User: What is the target, and where does the minibinder sit on it?

The target is GemA protein from Oceanospirillaceae, possibly just one domain: MTKRTLIAQIHIAKKDLGLDDDTYRQALKAATGKTSAGDMTVPELHKTIAAFKERGFKVRPGKKTGPKSRRYTKTKHGTEIGGPTQGDKIRALWLSMADDGIVRDRSEEALRNYIRKQTKGEYSAPQFCDADTASNIIERMKRWHRRAVQERSACN

The 65-residue starting binder is: SGMTFEEFIEENFDEFEEIYREIFEEAAEENGMEDPDEEDFEDFFEDNWDAFRDAWEDIYEEYQR

Predicted complex (target, then binder):
């Protein structure tokens, strides 16, 4: 099992056990003397996972859900994604709205927060959005832009 | 350097997805989930995205060294 797989499991364990950051880092330190999983060797990662399993950690596959109205599309390689052109459109709209004074914070961090909110945390940036999600976000931003321009004109 | 965290995720997403699938498949077997399918994996992935993002931040920090 690769180092990256073990680090992923350790973070699932943190979530599963409900550990806050201080408690999590103390648990890592107690198991290995290190406070970050990224600094650990493979044997140390295995030791940490074993310690979390003794505390009751178990990866839960989730519950089967009822029918969904639509399957989300995940990545550029295994599924359709919005691709660079749709992500580029989202960025262009964001910067255009910032130039017009509609968006107050033009930074990439502010855009990422907007995307995270719009996608309920599923995507952390425009380039990661699937085609349907990116299209919906583009339309929401166009309506926001149009509405804000109309409101500005009414105040003049 | 020249690669942001988001660019790092995009460049490695196929590997990250395969890792998520391995973890899910092992958990489904251990928990006796009958006939796990793509929708079950998608739910698992969505439910745990925050934990996975935190894991990739640890990996990204190591990559930057």
């Amino acid at each position: 099992m690769t180092k990256r797989t073990l680090i992923a499991q350790i973070h699932i364990a943190k979530k599963d056990l409900g550990l806050d950051d201080d408690t999590y880092r103390q648990a890592l330190k107690a198991a290995t003397g290190k406070t970050s999983a990224g600094d650990m060797t493979v044997p140390e990662l295995h030791k940490t996972i074993a310690a979390f399993k003794e505390r009751g950690f178990k990866v839960r596959p989730g519950k089967k859900t009822g029918p969904k109205s639509r399957r989300y599309t995940k990545t550029k390689h295994g599924t359709e994604i919005g691709g660079p052109t749709q992500g580029d459109k989202i960025r262009a709209l964001w910067l255009s709205m910032a130039d017009d004074g509609i968006v107050r914070d033009r930074s990439e961090e502010a855009l990422r927060n907007y995307i995270r909110k719009q996608t309920k945390g599923e995507y952390s940036a425009p380039q990661f959005c699937d085609a349907d999600t990116a299209s919906n976000i583009i339309e929401r931003m166009k309506r926001w832009h149009r509405r804000a321009v109309q409101e500005r004109s009414a105040c003049n | 350097s020249g690669m942001t965290f988001e660019e790092f995720i995009e460049e490695n997403f196929d590997e990250f997805e395969e890792i998520y699938r391995e973890i899910f498949e092992e958990a489904a077997e251990e928990n006796g989930m009958e006939d796990p399918d793509e929708e079950d994996f998608e739910d698992f992935f969505e439910d745990n995205w925050d934990a996975f993002r935190d894991a990739w931040e640890d990996i990204y920090e190591e990559y930057q060294r």

Expert: Two binder helices lie against the target's N-terminal helix, from K3 to K15, and its V59–P61 loop. The structures and all effects on binding are computed predictions, not measurements.

User: What does R21K do? Binder R21, in helix 1, has no stable target contact.

Expert: Predicted affinity is about the same. Lysine keeps the charge and also finds no partner, so the starting design remains the running best.

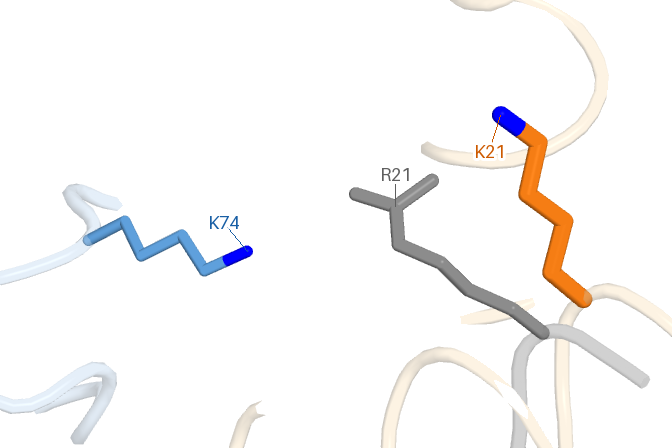
R21K near target K74, with the old side chain gray, the new one orange and target residues blue. In every panel, a dashed line is a polar contact in that particular model; the description keeps to bonds found in a majority of the models.

User: And I9V with D14Q? Neither helix 1 residue holds on to the target.

Expert: Predicted affinity hardly changes, and neither is kept. Both positions stay out of contact, though a shifted pose pairs binder D43 with target R70.

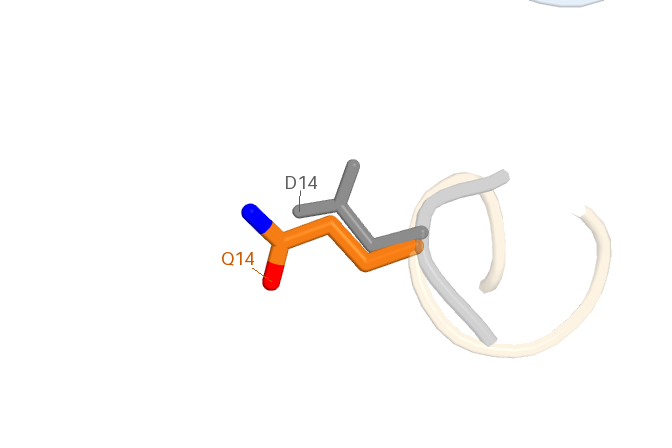
D14Q, with the old binder laid onto the new pose and no target residue close enough to draw.

User: Binder A27, in helix 1, rests against target V59 and P61. What about A27L?

Expert: Predicted affinity is lower, so alanine stays. The variant cannot be placed reliably; leucine is probably too bulky for the space beside this loop.

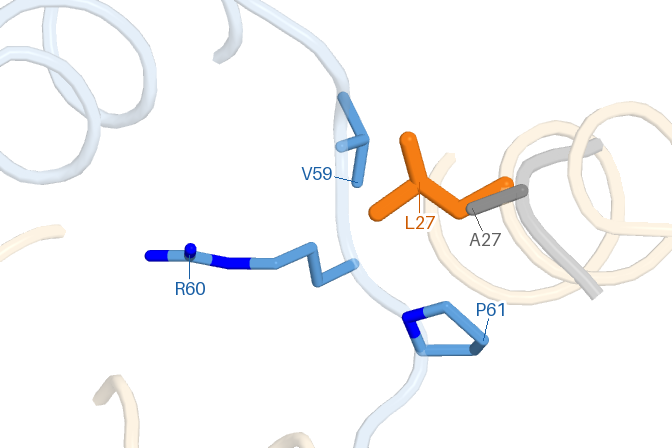
A27L laid onto the earlier pose, beside target V59, R60 and P61.

User: What if I19M, F24Y, A27G and A55D come together? Binder I19 touches target R4 and T5, F24 touches P61, A27 touches V59 and P61, and A55 touches I7, A8 and H11.

Expert: The running best stands, as predicted affinity is lower. Binder M19 adds target A8, Y24 moves to V59, and G27 only grazes V59. Binder D55 hydrogen-bonds to target H11 but leaves I7. Weaker nonpolar packing may be responsible, though no substitution can be singled out.

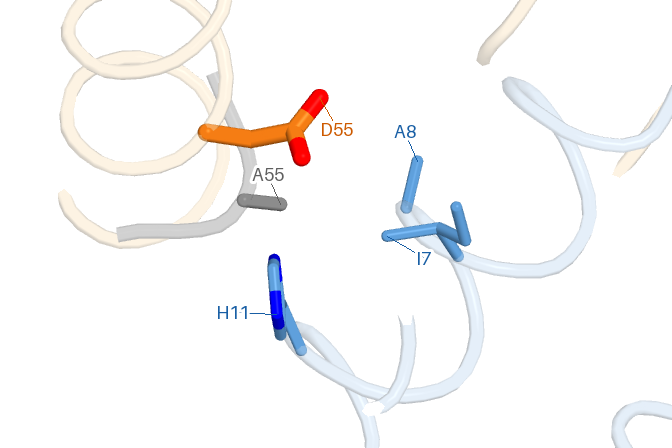
A55D beside target I7, A8 and H11.

User: How about F8L with I23M, in helix 1? Binder F8 grazes target R4, while I23 nestles among T5, Q9, I12 and V59.

Expert: Predicted affinity is far lower, and both are dropped. No dependable pose emerges. Branched isoleucine may fit between the target's helix and loop better than flexible methionine, but F8L could also contribute.

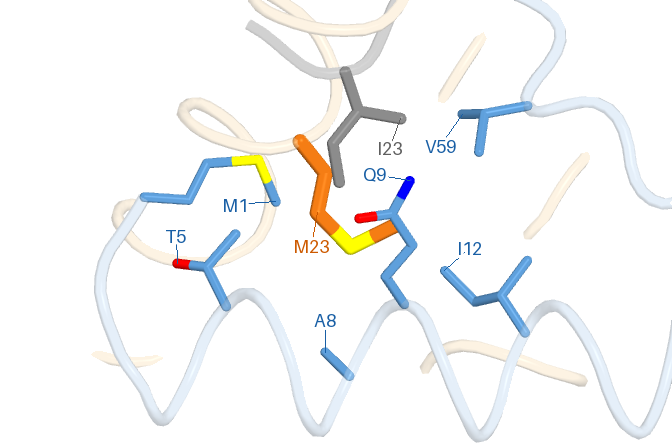
I23M among target M1, T5, A8, Q9, I12 and V59.

User: What about E6M, D35G, E38D and E62Q? Of these binder residues, only E62 has a steady partner, a salt bridge to target K3.

Expert: This design has higher predicted affinity and becomes the running best. Binder M6, in helix 1, reaches a second target surface at L93, M97, M141, K142 and H145. In the binder's loop, G35 makes a backbone hydrogen bond to target K64. Binder D38 has no partner, and Q62 gives up the salt bridge. The added packing may help, but the four share the credit.

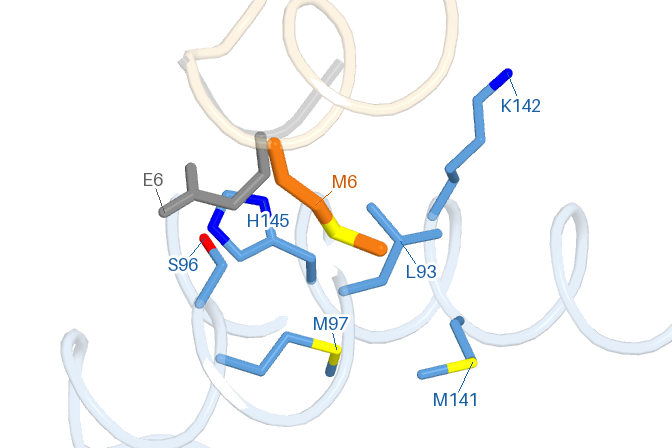
E6M beside target L93, S96, M97, M141, K142 and H145, with the old binder laid onto the new pose.

User: What do F13Y and W49Y do? Binder F13 now touches target D88, K89 and A92; W49 touches A92, L95 and S96 and hydrogen-bonds to D99.

Expert: They give a far lower predicted affinity and are discarded. The pose becomes uncertain. An added hydroxyl or a smaller ring could disturb that second surface or the binder's own core.

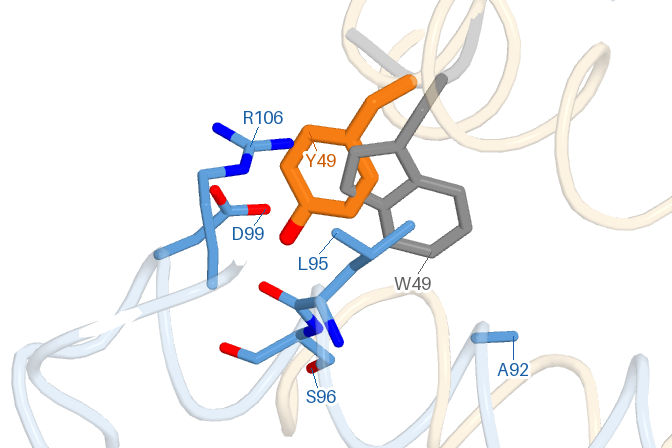
W49Y laid onto the earlier pose, near target A92, L95, S96, D99 and R106.

User: Binder Y20, in helix 1, has no lasting target contact. What happens with Y20R?

Expert: Predicted affinity is higher, making this the running best. Arginine has no partner either, so the effect is probably indirect. As the pose shifts, binder I23 and F52 gain target A8, and N31 regains a hydrogen bond to the backbone of target V59. Binder M6 loses part of its patch.

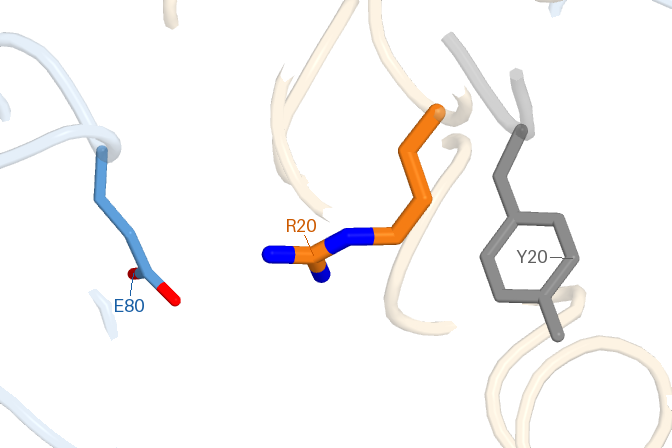
Y20R near target E80.

User: And N48E with D58E, in helix 2? Binder N48 brushes target I12 and K15. Binder D58 touches target I7 and hydrogen-bonds to H11, S36 and the G38 backbone.

Expert: Predicted affinity is much lower, so neither carries forward. In a different pose, binder E58 keeps those hydrogen bonds and adds target A37, but loses I7. Binder E48 lies near target D16, making repulsion between acids a plausible cause, though it is not isolated.

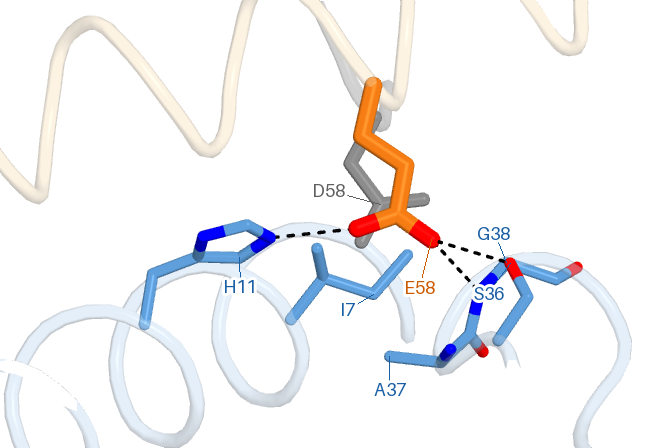
D58E beside target I7, H11, S36, A37 and G38, with the old binder laid onto the new pose.

User: How does a design with F24Y, E26S, D37E and E42P fare? Binder F24 lies on target P61, E26 skims Q9, and the other two have no steady contacts.

Expert: Its predicted affinity is lower, and it is set aside. Binder Y24 still meets target P61, while the other three have no partners. Proline may distort helix 2, but the contacts do not settle the cause.

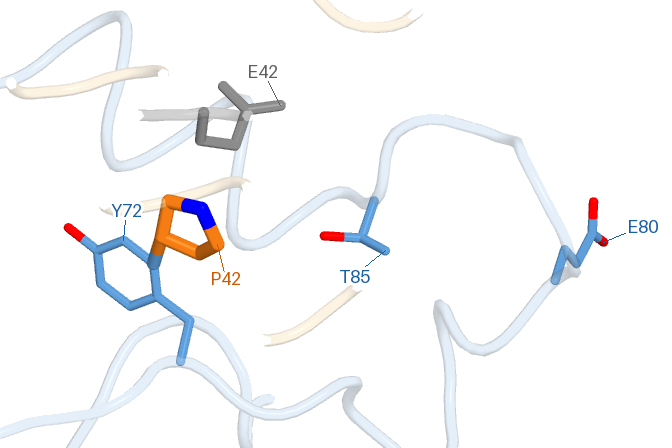
E42P near target Y72, E80 and T85.

User: What about E15Y, D38E, E46M and Q62M? Binder E15 forms a salt bridge with target R4, Q62 touches G38, and D38 and E46 are unengaged.

Expert: Predicted affinity comes out lower, leaving the running best in place. Binder M46 reaches target R91 and L95, M62 adds K3, and E38 grazes P84. Binder Y15 touches target R4 without the charge pairing, and D58 loses two hydrogen bonds. Those polar losses may outweigh the new packing.

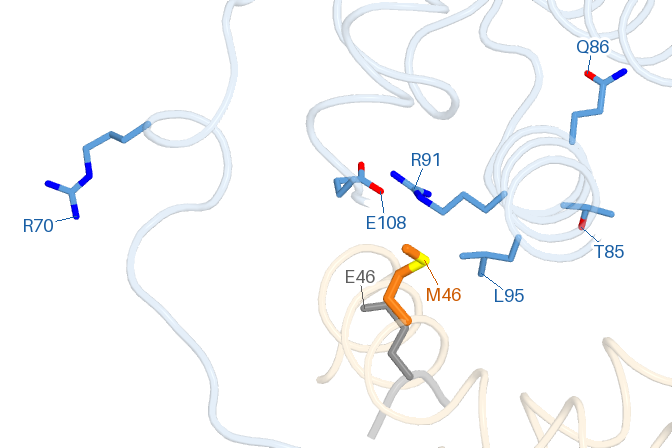
E46M near target R70, T85, Q86, R91, L95 and E108.

User: Binder F44, in helix 2, covers target V59, R60 and P61. What does F44D do?

Expert: It gives lower predicted affinity, so phenylalanine stays. Aspartate loses all three contacts, and binder A27 slips off target P61. The loop seems to need a broad nonpolar face, even with an arginine in it.

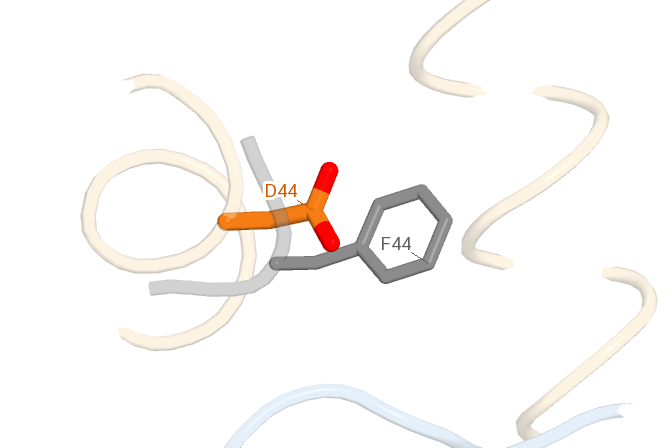
F44D, with the old binder laid onto the new pose and no target residue within drawing range.

User: And I19V with W56P? Binder I19 sits on target R4 and T5, and W56 on A8.

Expert: With this pair, predicted affinity is lower, and neither is retained. Binder V19 keeps both partners, whereas P56 loses target A8. Proline removes a large ring and may kink helix 2, making it the likelier cause.

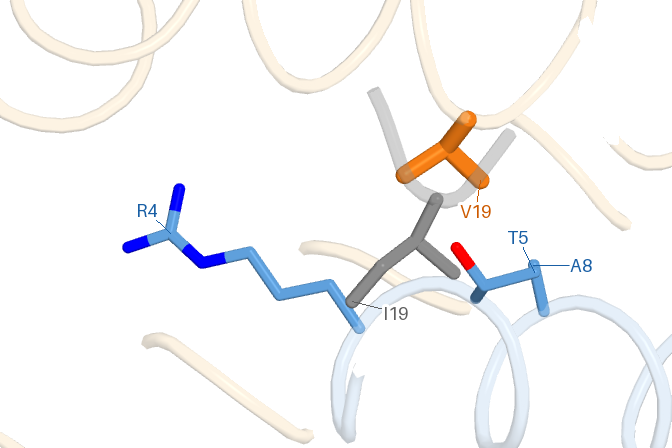
I19V beside target R4, T5 and A8.

User: What about F45V and Y63A? Neither helix 2 residue has a steady target contact.

Expert: Predicted affinity is higher, and this design becomes the running best. Neither smaller side chain engages the target, and binder D50 even loses its salt bridge to target K15. The contacts do not explain the gain.

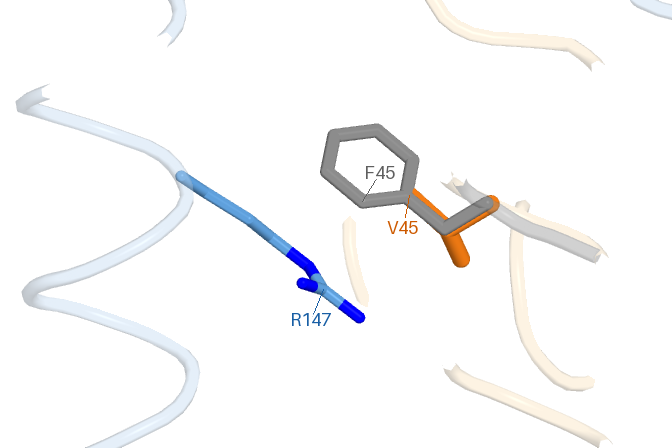
F45V near target R147, with the old binder laid onto the new pose.

User: What happens with E15D, D40T, F41V and F44L? Binder E15 and D40 form salt bridges with target R4 and K68, F41 has no partner, and F44 covers V59 through P61.

Expert: The result is lower predicted affinity, so none is kept. Binder D15 preserves its salt bridge and V41 remains unengaged. Binder T40 and L44 both meet target G62 in place of their old partners, and F24 leaves P61. A looser hold on the loop would fit F44D, though four residues change here.

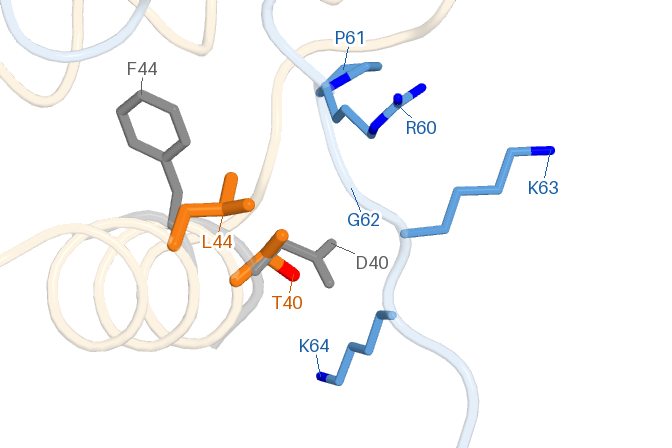
F44L and D40T near target R60 through K64, with the old binder laid onto the new pose.

User: And E46Y, where the helix 2 glutamate has no regular target contact?

Expert: Predicted affinity is essentially unchanged, and the running best holds. Tyrosine only brushes target R91 and L95, probably too lightly to matter.

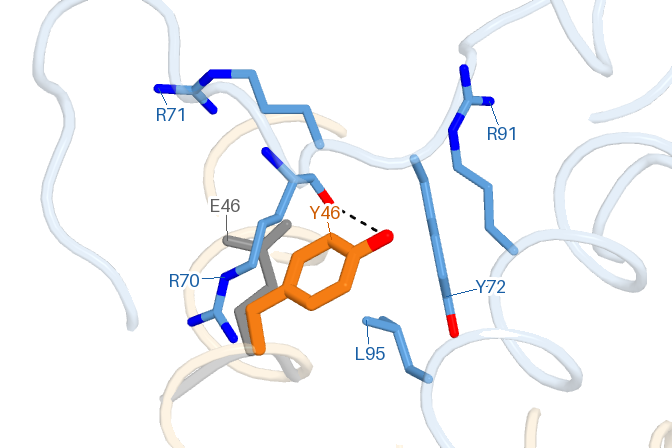
E46Y near target R70, R71, Y72, R91 and L95, with the old binder laid onto the new pose.

User: Which design is best overall?

Expert: The one carrying E6M, Y20R, D35G, E38D, F45V, E62Q and Y63A. Its predicted affinity is far higher than the start's, and its interface is modelled with confidence, though without the second surface that binder M6 reaches earlier.

Its sequence is: SGMTFMEFIEENFDEFEEIRREIFEEAAEENGMEGPDDEDFEDFVEDNWDAFRDAWEDIYEQAQR

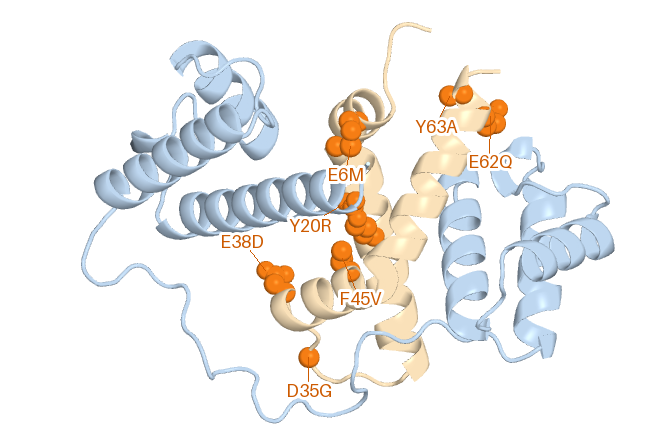
The final complex, with the target pale blue, the binder pale orange and side chains that differ from the start as orange spheres.

User: What does this target want from a binder?

Expert: The predictions favor nonpolar packing on two features. Against the target's N-terminal helix lie binder I19, I23, F52 and I59, with small alanines at 51 and 55. Against the target's V59–P61 loop lie binder F24, A27, M33 and F44. Single substitutions give the clearest evidence, favoring alanine over leucine at 27 and phenylalanine over aspartate at 44.

Polar contacts surround this packing. Acidic binder E15 and D40 pair with target R4 and K68, and binder R65 with target D39. Binder N31 hydrogen-bonds to the target's V59 backbone, and D58 to H11, S36 and the G38 backbone. Outside the contact area, the predictions favor arginine at binder position 20 and smaller residues at 45 and 63 together.

They disfavor added bulk at 27 and loss of the ring at 44. Less certainly, since these come in combinations, they argue against methionine at 23, tyrosine at 24, an acid at 48 near target D16, and prolines within helix 2.